# Substitutions in a minibinder against the KH domain of ribosomal protein uS3

The binder covered a surface where the target's helices met its β-strands, a largely hydrophobic patch with lysines along one rim. The target was the type-2 KH domain of small ribosomal subunit protein uS3 from Methanothermobacter thermautotrophicus, and the binder was a helical protein of 92 residues that engaged it mainly through helices 1 and 3. Every structure and every effect on binding described here was computed, not measured.

Target sequence: IDEYLEKELERAGYGGMDVQVTPMGTMVVVYAERPGMVIGRGGKTVRAITQKLKNKFDLENPQVEVKEVD

Starting binder sequence: MSEETYEILLRHIDRVIDAPAEALRQGGSRSAIRRAVRRARREYRELRREEGGDEEAMSLLTLAIMLAFGILAKRAGISDATELFRQILSDQ

Here is the predicted structure of the unmutated complex.
Amino acid sequence: IDEYLEKELERAGYGGMDVQVTPMGTMVVVYAERPGMVIGRGGKTVRAITQKLKNKFDLENPQVEVKEVD
Amino acid sequence: MSEETYEILLRHIDRVIDAPAEALRQGGSRSAIRRAVRRARREYRELRREEGGDEEAMSLLTLAIMLAFGILAKRAGISDATELFRQILSDQ
Repeated sequence: IDEYLEKELERAGYGGMDVQVTPMGTMVVVYAERPGMVIGRGGKTVRAITQKLKNKFDLENPQVEVKEVD
Repeated sequence: MSEETYEILLRHIDRVIDAPAEALRQGGSRSAIRRAVRRARREYRELRREEGGDEEAMSLLTLAIMLAFGILAKRAGISDATELFRQILSDQ
């Protein structure tokens, strides 16, 4: 099961994610093999996704970080 | 990615975010979550069929799915979101 999911995530360039909900807000960390390729130019699309998440889930101070996979 | 593909992508992103948010508004029941998963799977497969050669578009939709369903899993008390991702992203 994990092998099949790993193949789909690898095709998309991702290595996993972690969601942390704190009193200060919601932090989501996504691990990507090629962060620049996934985020797009200047991070504009990732910021748009974050705004949609904020509105739909009523998140307080949501932050999405994209980190490189070691 | 073309502007046309980007506009198509944004509509799919909107829908894959809406589905899990709606499931939470419905109380986060297993049936509501299953419906959200089926909707997101349909959106993923439709974009892959339409624009599957555009790696950026597919990666961004996958990101939206992971984020939205990761939040759903956290709020619904699902300890392992991996099964949700597998159901959405699987070719099977």

Each round made substitutions in the best binder so far, called the parent, and was compared with it.

Round 1. Leu47Ala with Arg75Leu amounted to a neutral change in predicted binding. Position 47 had no steady hold on the target in either form. Arg75, on helix 3, had rested against target Phe57 and hydrogen-bonded to its backbone, whereas leucine lay against target Val21, perhaps an even trade here. The starting design remained the parent.

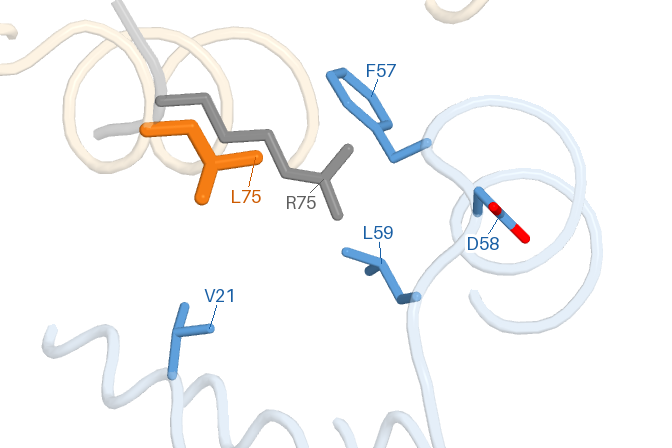
Arg75Leu beside target Val21 and Phe57, with the old side chain in gray, the new one in orange and target residues in blue. Here and below, any dashes link polar atoms that lie close in one sampled model; a bond that most other predictions lack is treated as absent in the text.

Round 2. The Ala21Ser, Leu63Val, Leu67Phe variant lost predicted affinity and was dropped. Ser21 kept alanine's neighbors. On helix 3, the shorter Val63 exchanged target Tyr14 and Val30 for Val38, while Phe67 reached additional hydrophobic target residues, Val30, Ile49 and Val64. The binder shifted, suggesting that the redistributed bulk did not suit its original seating.

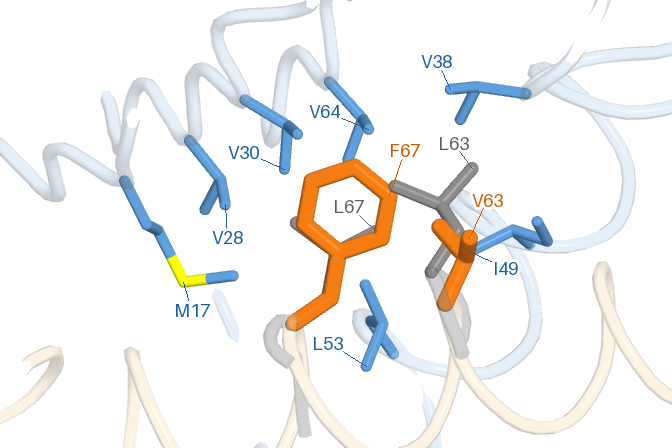
Leu67Phe and Leu63Val among target Val28, Val30, Val38, Ile49 and Leu53.

Round 3. Tyr6Trp, Ile17Phe and Ala21Gly, all on helix 1, made modelled binding weaker, so the parent stayed. Trp6 moved from target Thr45 to Ala48, and Phe17 added target Phe57 to isoleucine's partners. Gly21, lacking alanine's methyl group, lost target Lys56 and only grazed Phe57. Binder Ala64 also left target Ile49, so the larger rings may have come at the expense of close packing nearby.

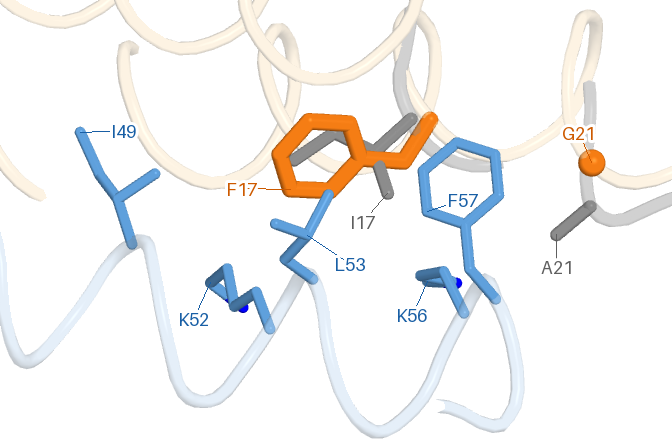
Ile17Phe and Ala21Gly with target Ile49, Lys52, Lys56 and Phe57.

Round 4. With Leu67Val, Ala68Trp and Arg86Ile, the predicted complex was less tight than the parent's, and the set was discarded. Val67 still met target Val28 and Leu53, but Ile86 on helix 4 lost arginine's contact with target Ile1. Trp68 put a large ring against target Phe57 where a methyl group had been, which may explain why the binder shifted.

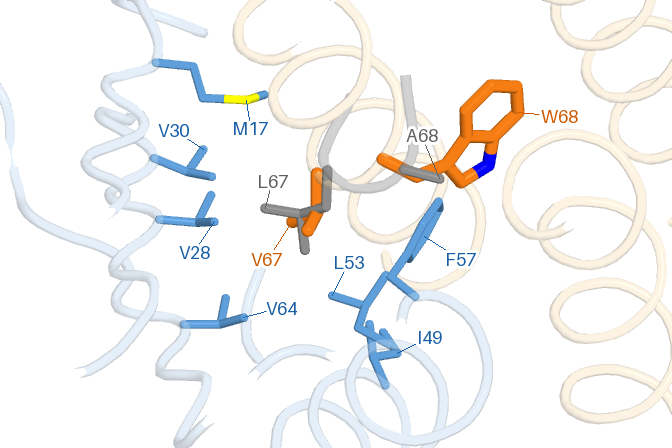
Leu67Val and Ala68Trp with target Val28, Leu53, Phe57 and Val64.

Round 5. For Ile17Pro with Leu60Gln, the computed verdict was a large loss, and the pair was dropped. The binder could not be placed with confidence. In the parent, Leu60 touched target Thr45, and Ile17 sat among target Ile49, Lys52, Leu53 and Lys56. Proline lacks the backbone NH that a helix needs and plausibly distorted helix 1, though this round could not separate the two substitutions.

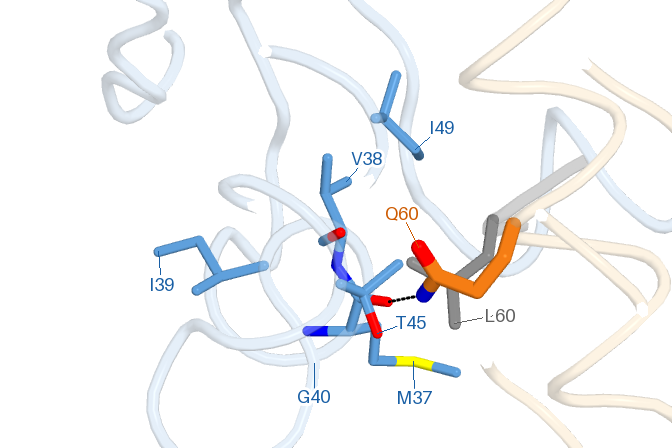
Leu60Gln near target Val38, Ile39 and Thr45.

Round 6. Following Tyr6Leu and Arg75Trp, the binder was predicted to bind more weakly, and neither was kept. Leu6 only brushed target Thr45, where tyrosine had rested. Trp75 spread over target Val21, Phe57 and Leu59 but gave up the hydrogen bond to the Phe57 backbone. The extra hydrophobic contact apparently did not cover the losses.

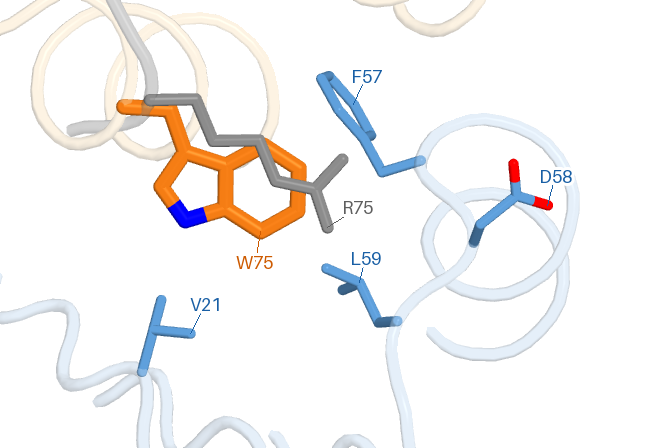
Arg75Trp with target Val21, Phe57 and Leu59.

Round 7. Ser59Thr, Ala64Trp and Lys74Met together were a downgrade to predicted binding and were set aside. Thr59 lost serine's hydrogen bonds with target Ala12 and Tyr14. Met74 lay against target Val19 and Val21 but could not replace lysine's bond to the Val19 backbone, and Trp64 reached target Val38 as well as Ile49. Helix 3 had traded hydrogen bonds for nonpolar bulk, seemingly at a net cost.

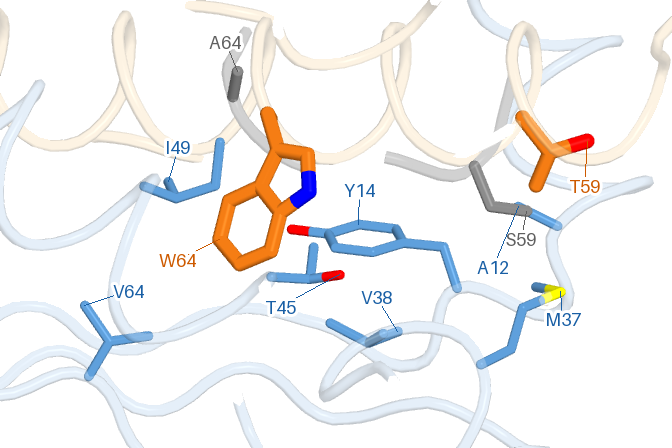
Ser59Thr and Ala64Trp with target Ala12, Tyr14, Val38 and Ile49.

Round 8. The Ile17Tyr, Pro20Thr, Leu63Glu variant lost a great deal of predicted affinity and was dropped. No reliable complex emerged. In the parent, Ile17 and Pro20 faced the target helix bearing Leu53 and Phe57, and Leu63 lay on target Tyr14 and Val30. Burying a carboxylate at position 63 was probably costly, and Tyr17 may have added crowding.

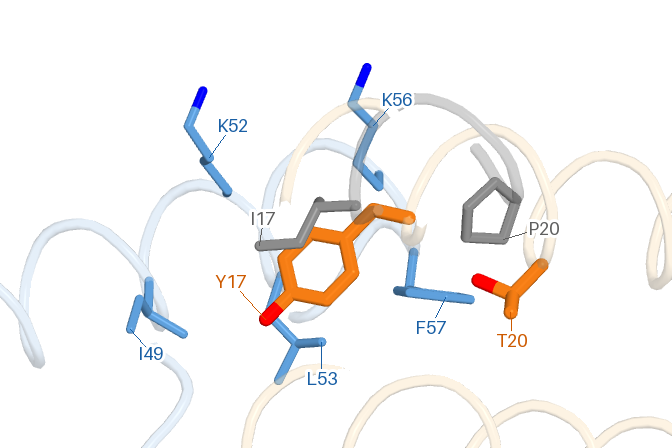
Ile17Tyr and Pro20Thr near target Lys52, Leu53, Lys56 and Phe57.

Round 9. Pro20Ala, Glu56Leu and Leu60Gln made predicted binding stronger, and this variant became the parent. Gln60 kept leucine's contact with target Thr45, while its amide hydrogen-bonded to that residue and to the backbone of target Val38 and Ile39. Leu56 settled on target Val38 and Gly40, where glutamate had only skimmed Met37. Ala20 touched target Phe57 more lightly than proline had, but may have steadied helix 1. Since Gln60 was accommodated here, Ile17Pro became the likelier cause of the loss in round 5.

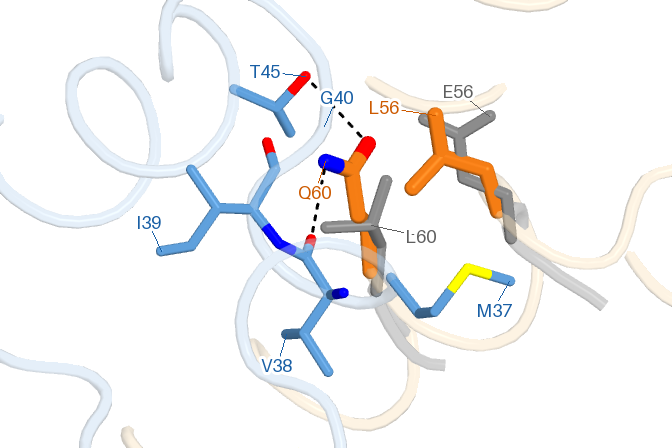
Leu60Gln and Glu56Leu with target Val38, Ile39, Gly40 and Thr45.

Round 10. With Leu24His and Gln60Leu, the modelled complex was far less tight than that of the new parent, which stayed. His24 still lay on target Phe57. Leu60 touched target Gly42 and Thr45, but its hydrocarbon side chain could make none of glutamine's hydrogen bonds. Binder Ser59 and Thr62 also let go of target Tyr14, as though this stretch of helix 3 had lost an anchor.

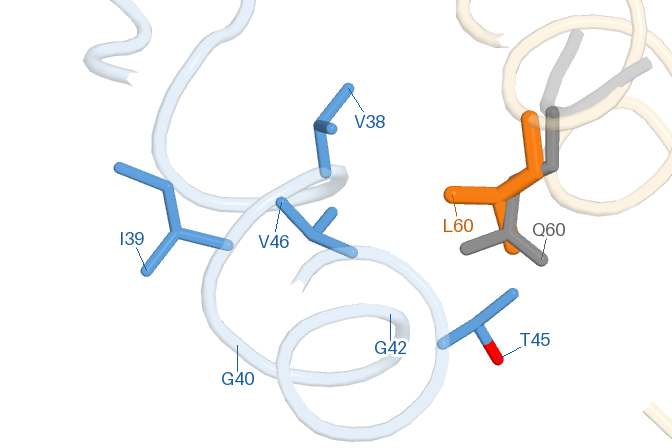
Gln60Leu with target Val38, Ile39, Gly42 and Thr45.

Round 11. For Tyr6Glu, Gln60Leu and Arg75Leu, the predicted verdict was a large loss, and the set was rejected. Glu6 formed a salt bridge with target Lys44, tyrosine's neighbor in this parent, and Leu75 moved to target Val21. Leu60 again forfeited the hydrogen bonds, and the same contacts with target Tyr14 vanished. Two similar losses sharing Gln60Leu argued strongly for the glutamine, although it was never changed alone.

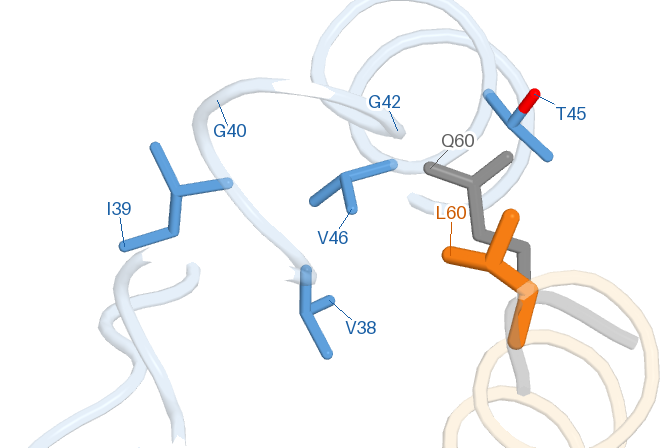
Gln60Leu beside target Val38, Ile39, Gly40 and Thr45.

Round 12. Following Tyr6Gln, Ser59Phe and Ala68Arg, the binder was expected to bind far more weakly, and the parent stood. The variant's placement was uncertain. In the parent, Tyr6 met target Lys44, Ser59 made a backbone hydrogen bond with target Tyr14, and Ala68 grazed target Leu53 and Phe57. A ring at the close approach of position 59, or a charge facing hydrophobic residues at 68, could each have been disruptive.

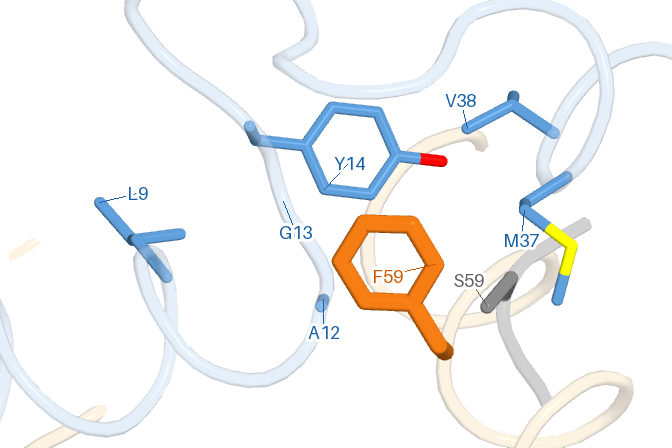
Ser59Phe, with the variant overlaid on the parent's pose, near target Ala12, Tyr14 and Met37.

Round 13. Asp14Glu, Ile17Arg and Gly70Ser were a severe downgrade to computed binding and went no further. There was no trustworthy arrangement to inspect. Asp14 had formed a salt bridge with target Lys52, and Gly70 had lain just within reach of target Met17. Arg17 was the most obvious suspect, since it would put a positive charge between target Lys52 and Lys56.

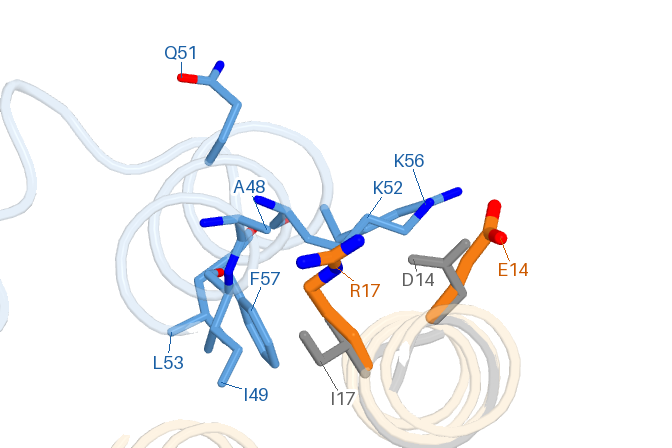
Ile17Arg and Asp14Glu, with the variant overlaid on the parent's pose, near target Lys52, Leu53 and Lys56.

Round 14. The Ile17Val, Ala64Glu, Arg75Pro variant lost much of its predicted affinity and was discarded. It found no convincing position, but the parent suggested several liabilities. Valine would shorten the reach toward target Leu53, glutamate would press a charge against target Ile49, and proline would remove the bond to target Phe57 while straining helix 3.

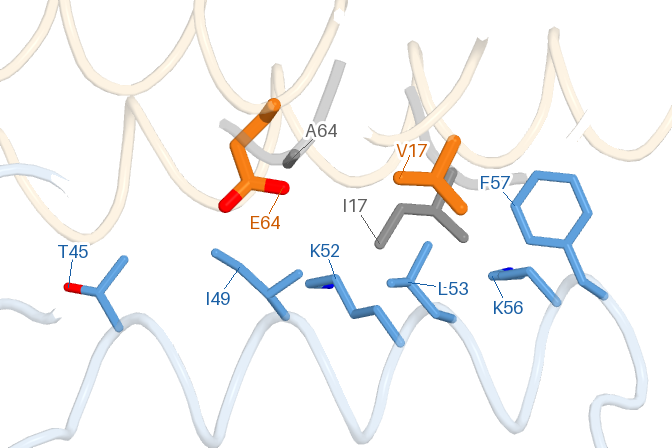
Ile17Val and Ala64Glu near target Thr45, Ile49 and Leu53.

Round 15. Arg15Ala and Arg75Leu made modelled binding stronger, and both were carried forward. Position 15 had no lasting target contact before or after. Leu75 again traded the backbone bond to target Phe57 for Val21, while binder Ile17 gained target Ile49 and binder Ile71 gained target Val28 and Leu59. Because Arg75Leu had been part of a neutral pair in round 1, the gain might reflect the different parent or an indirect effect of Ala15.

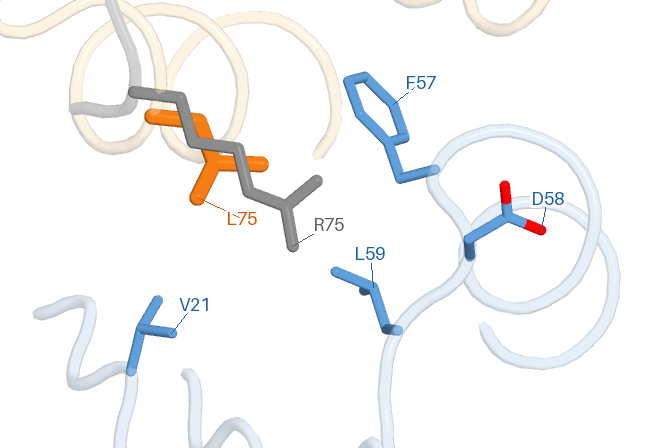
Arg75Leu with target Val21, Phe57 and Leu59.

Round 16. With Glu7Arg, Ser59Asp and Glu83Pro, the predicted complex was looser than the parent's, and none was kept. Positions 7 and 83 made no steady contact, though proline may have disturbed helix 4. Asp59 lost the backbone bond with target Tyr14 and only brushed target Arg11 and Ala12. Binder Thr62 and Leu63 also left Tyr14, and binder Met66 left target Met17, suggesting that helix 3 had loosened locally.

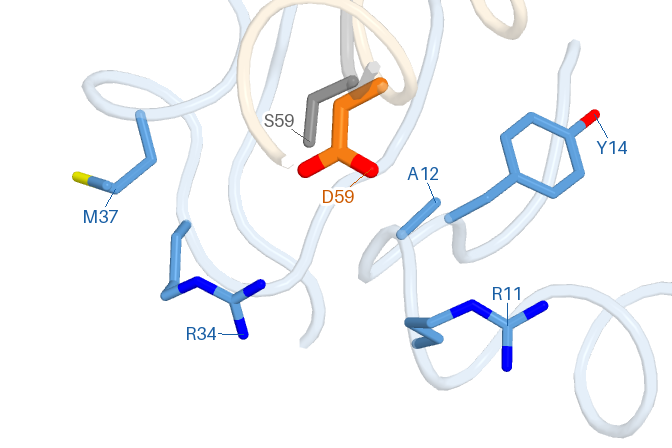
Ser59Asp with target Arg11, Ala12 and Tyr14.

Round 17. For Glu55Pro, Leu67Ala and Thr82Ser, the computed verdict was a gain, giving a new parent. Position 55 stayed clear of the target. Ala67 only grazed target Met17, Val28 and Leu53, whereas leucine had nestled among Val28, Val30, Leu53 and Val64, and Ser82 eased off target Leu5. Meanwhile binder Ile13, Asp14 and Ile17 gained contacts with target Lys52, Lys56 and Phe57, respectively. Helix 1 may have settled closer, but the contacts at the substituted sites did not themselves explain the gain.

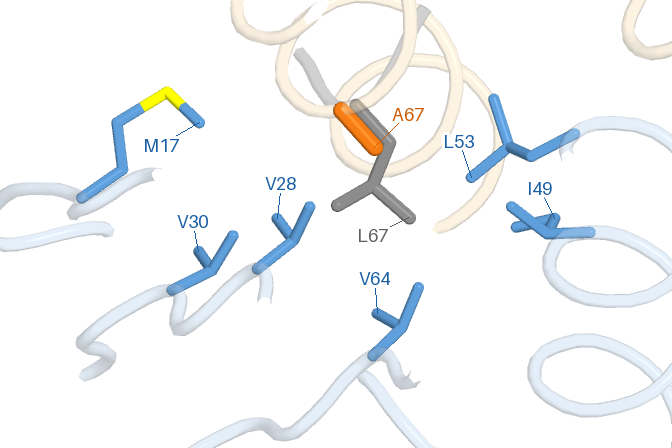
Leu67Ala with target Met17, Val28, Val30, Leu53 and Val64.

Round 18. Following Asp14Glu, Gln60Tyr and Ala68Val, the binder was predicted to bind far more weakly, and the parent was retained. No dependable complex was obtained. Tyrosine was unlikely to reproduce the hydrogen bonds of the Gln60 amide. The longer Glu14 may also have upset the salt bridges to target Lys52 and Lys56, and Val68 may have crowded target Leu53 and Phe57.

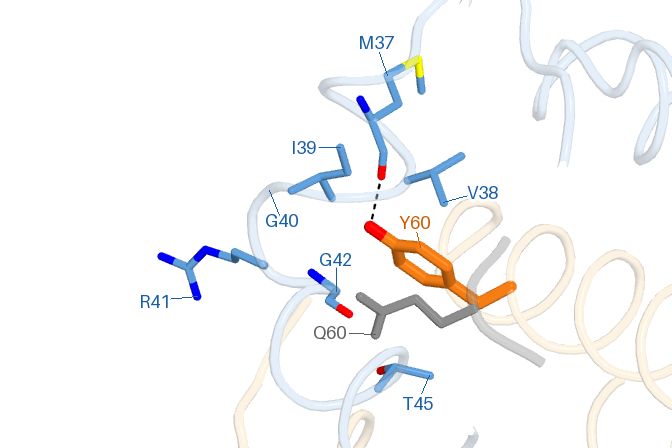
Gln60Tyr near target Val38, Ile39, Gly40 and Thr45.

The best design overall came from round 17 and carried Arg15Ala, Pro20Ala, Glu55Pro, Glu56Leu, Leu60Gln, Leu67Ala, Arg75Leu and Thr82Ser. Its predicted binding was far better than the starting design's, and its interface was modelled with confidence.

Final binder sequence: MSEETYEILLRHIDAVIDAAAEALRQGGSRSAIRRAVRRARREYRELRREEGGDPLAMSQLTLAIMAAFGILAKLAGISDASELFRQILSDQ

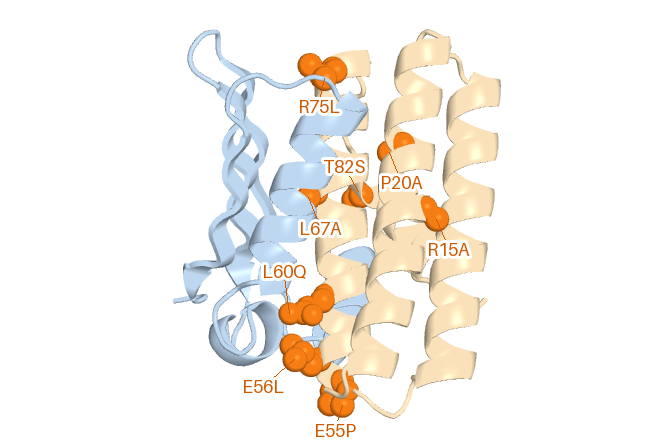
The whole final complex, with the target in pale blue, the binder in pale orange and the side chains that differ from the start as orange spheres.

Against this target, the predictions favored a hydrophobic center held by polar contacts at its edges. On binder helix 1, that meant aliphatic Ile13 and Ile17 against target Ile49 and its neighbors, Ala20, Ala21 and Leu24 around target Phe57, and aspartates at 14 and 18 facing the lysine rim. On helix 3, the best-supported preference was for glutamine at 60, bonding to target Thr45 and the backbone of Val38 and Ile39, accompanied by leucine at 56 and serine at 59. Nonpolar binder residues 63, 66, 71 and 75 covered the target's strands, binder Lys74 bonded to the backbone of target Val19, and alanine sufficed at 64, 67 and 68.

Because substitutions always came in groups, the things to avoid remained inferences. The predictions disfavored variants that replaced Ile17, Ser59 or Gln60, placed charges at binder positions 63, 64 or 68, or put large aromatic rings at 64, 67 or 68. Modest side chains with well-placed hydrogen bonds generally fared better than added bulk.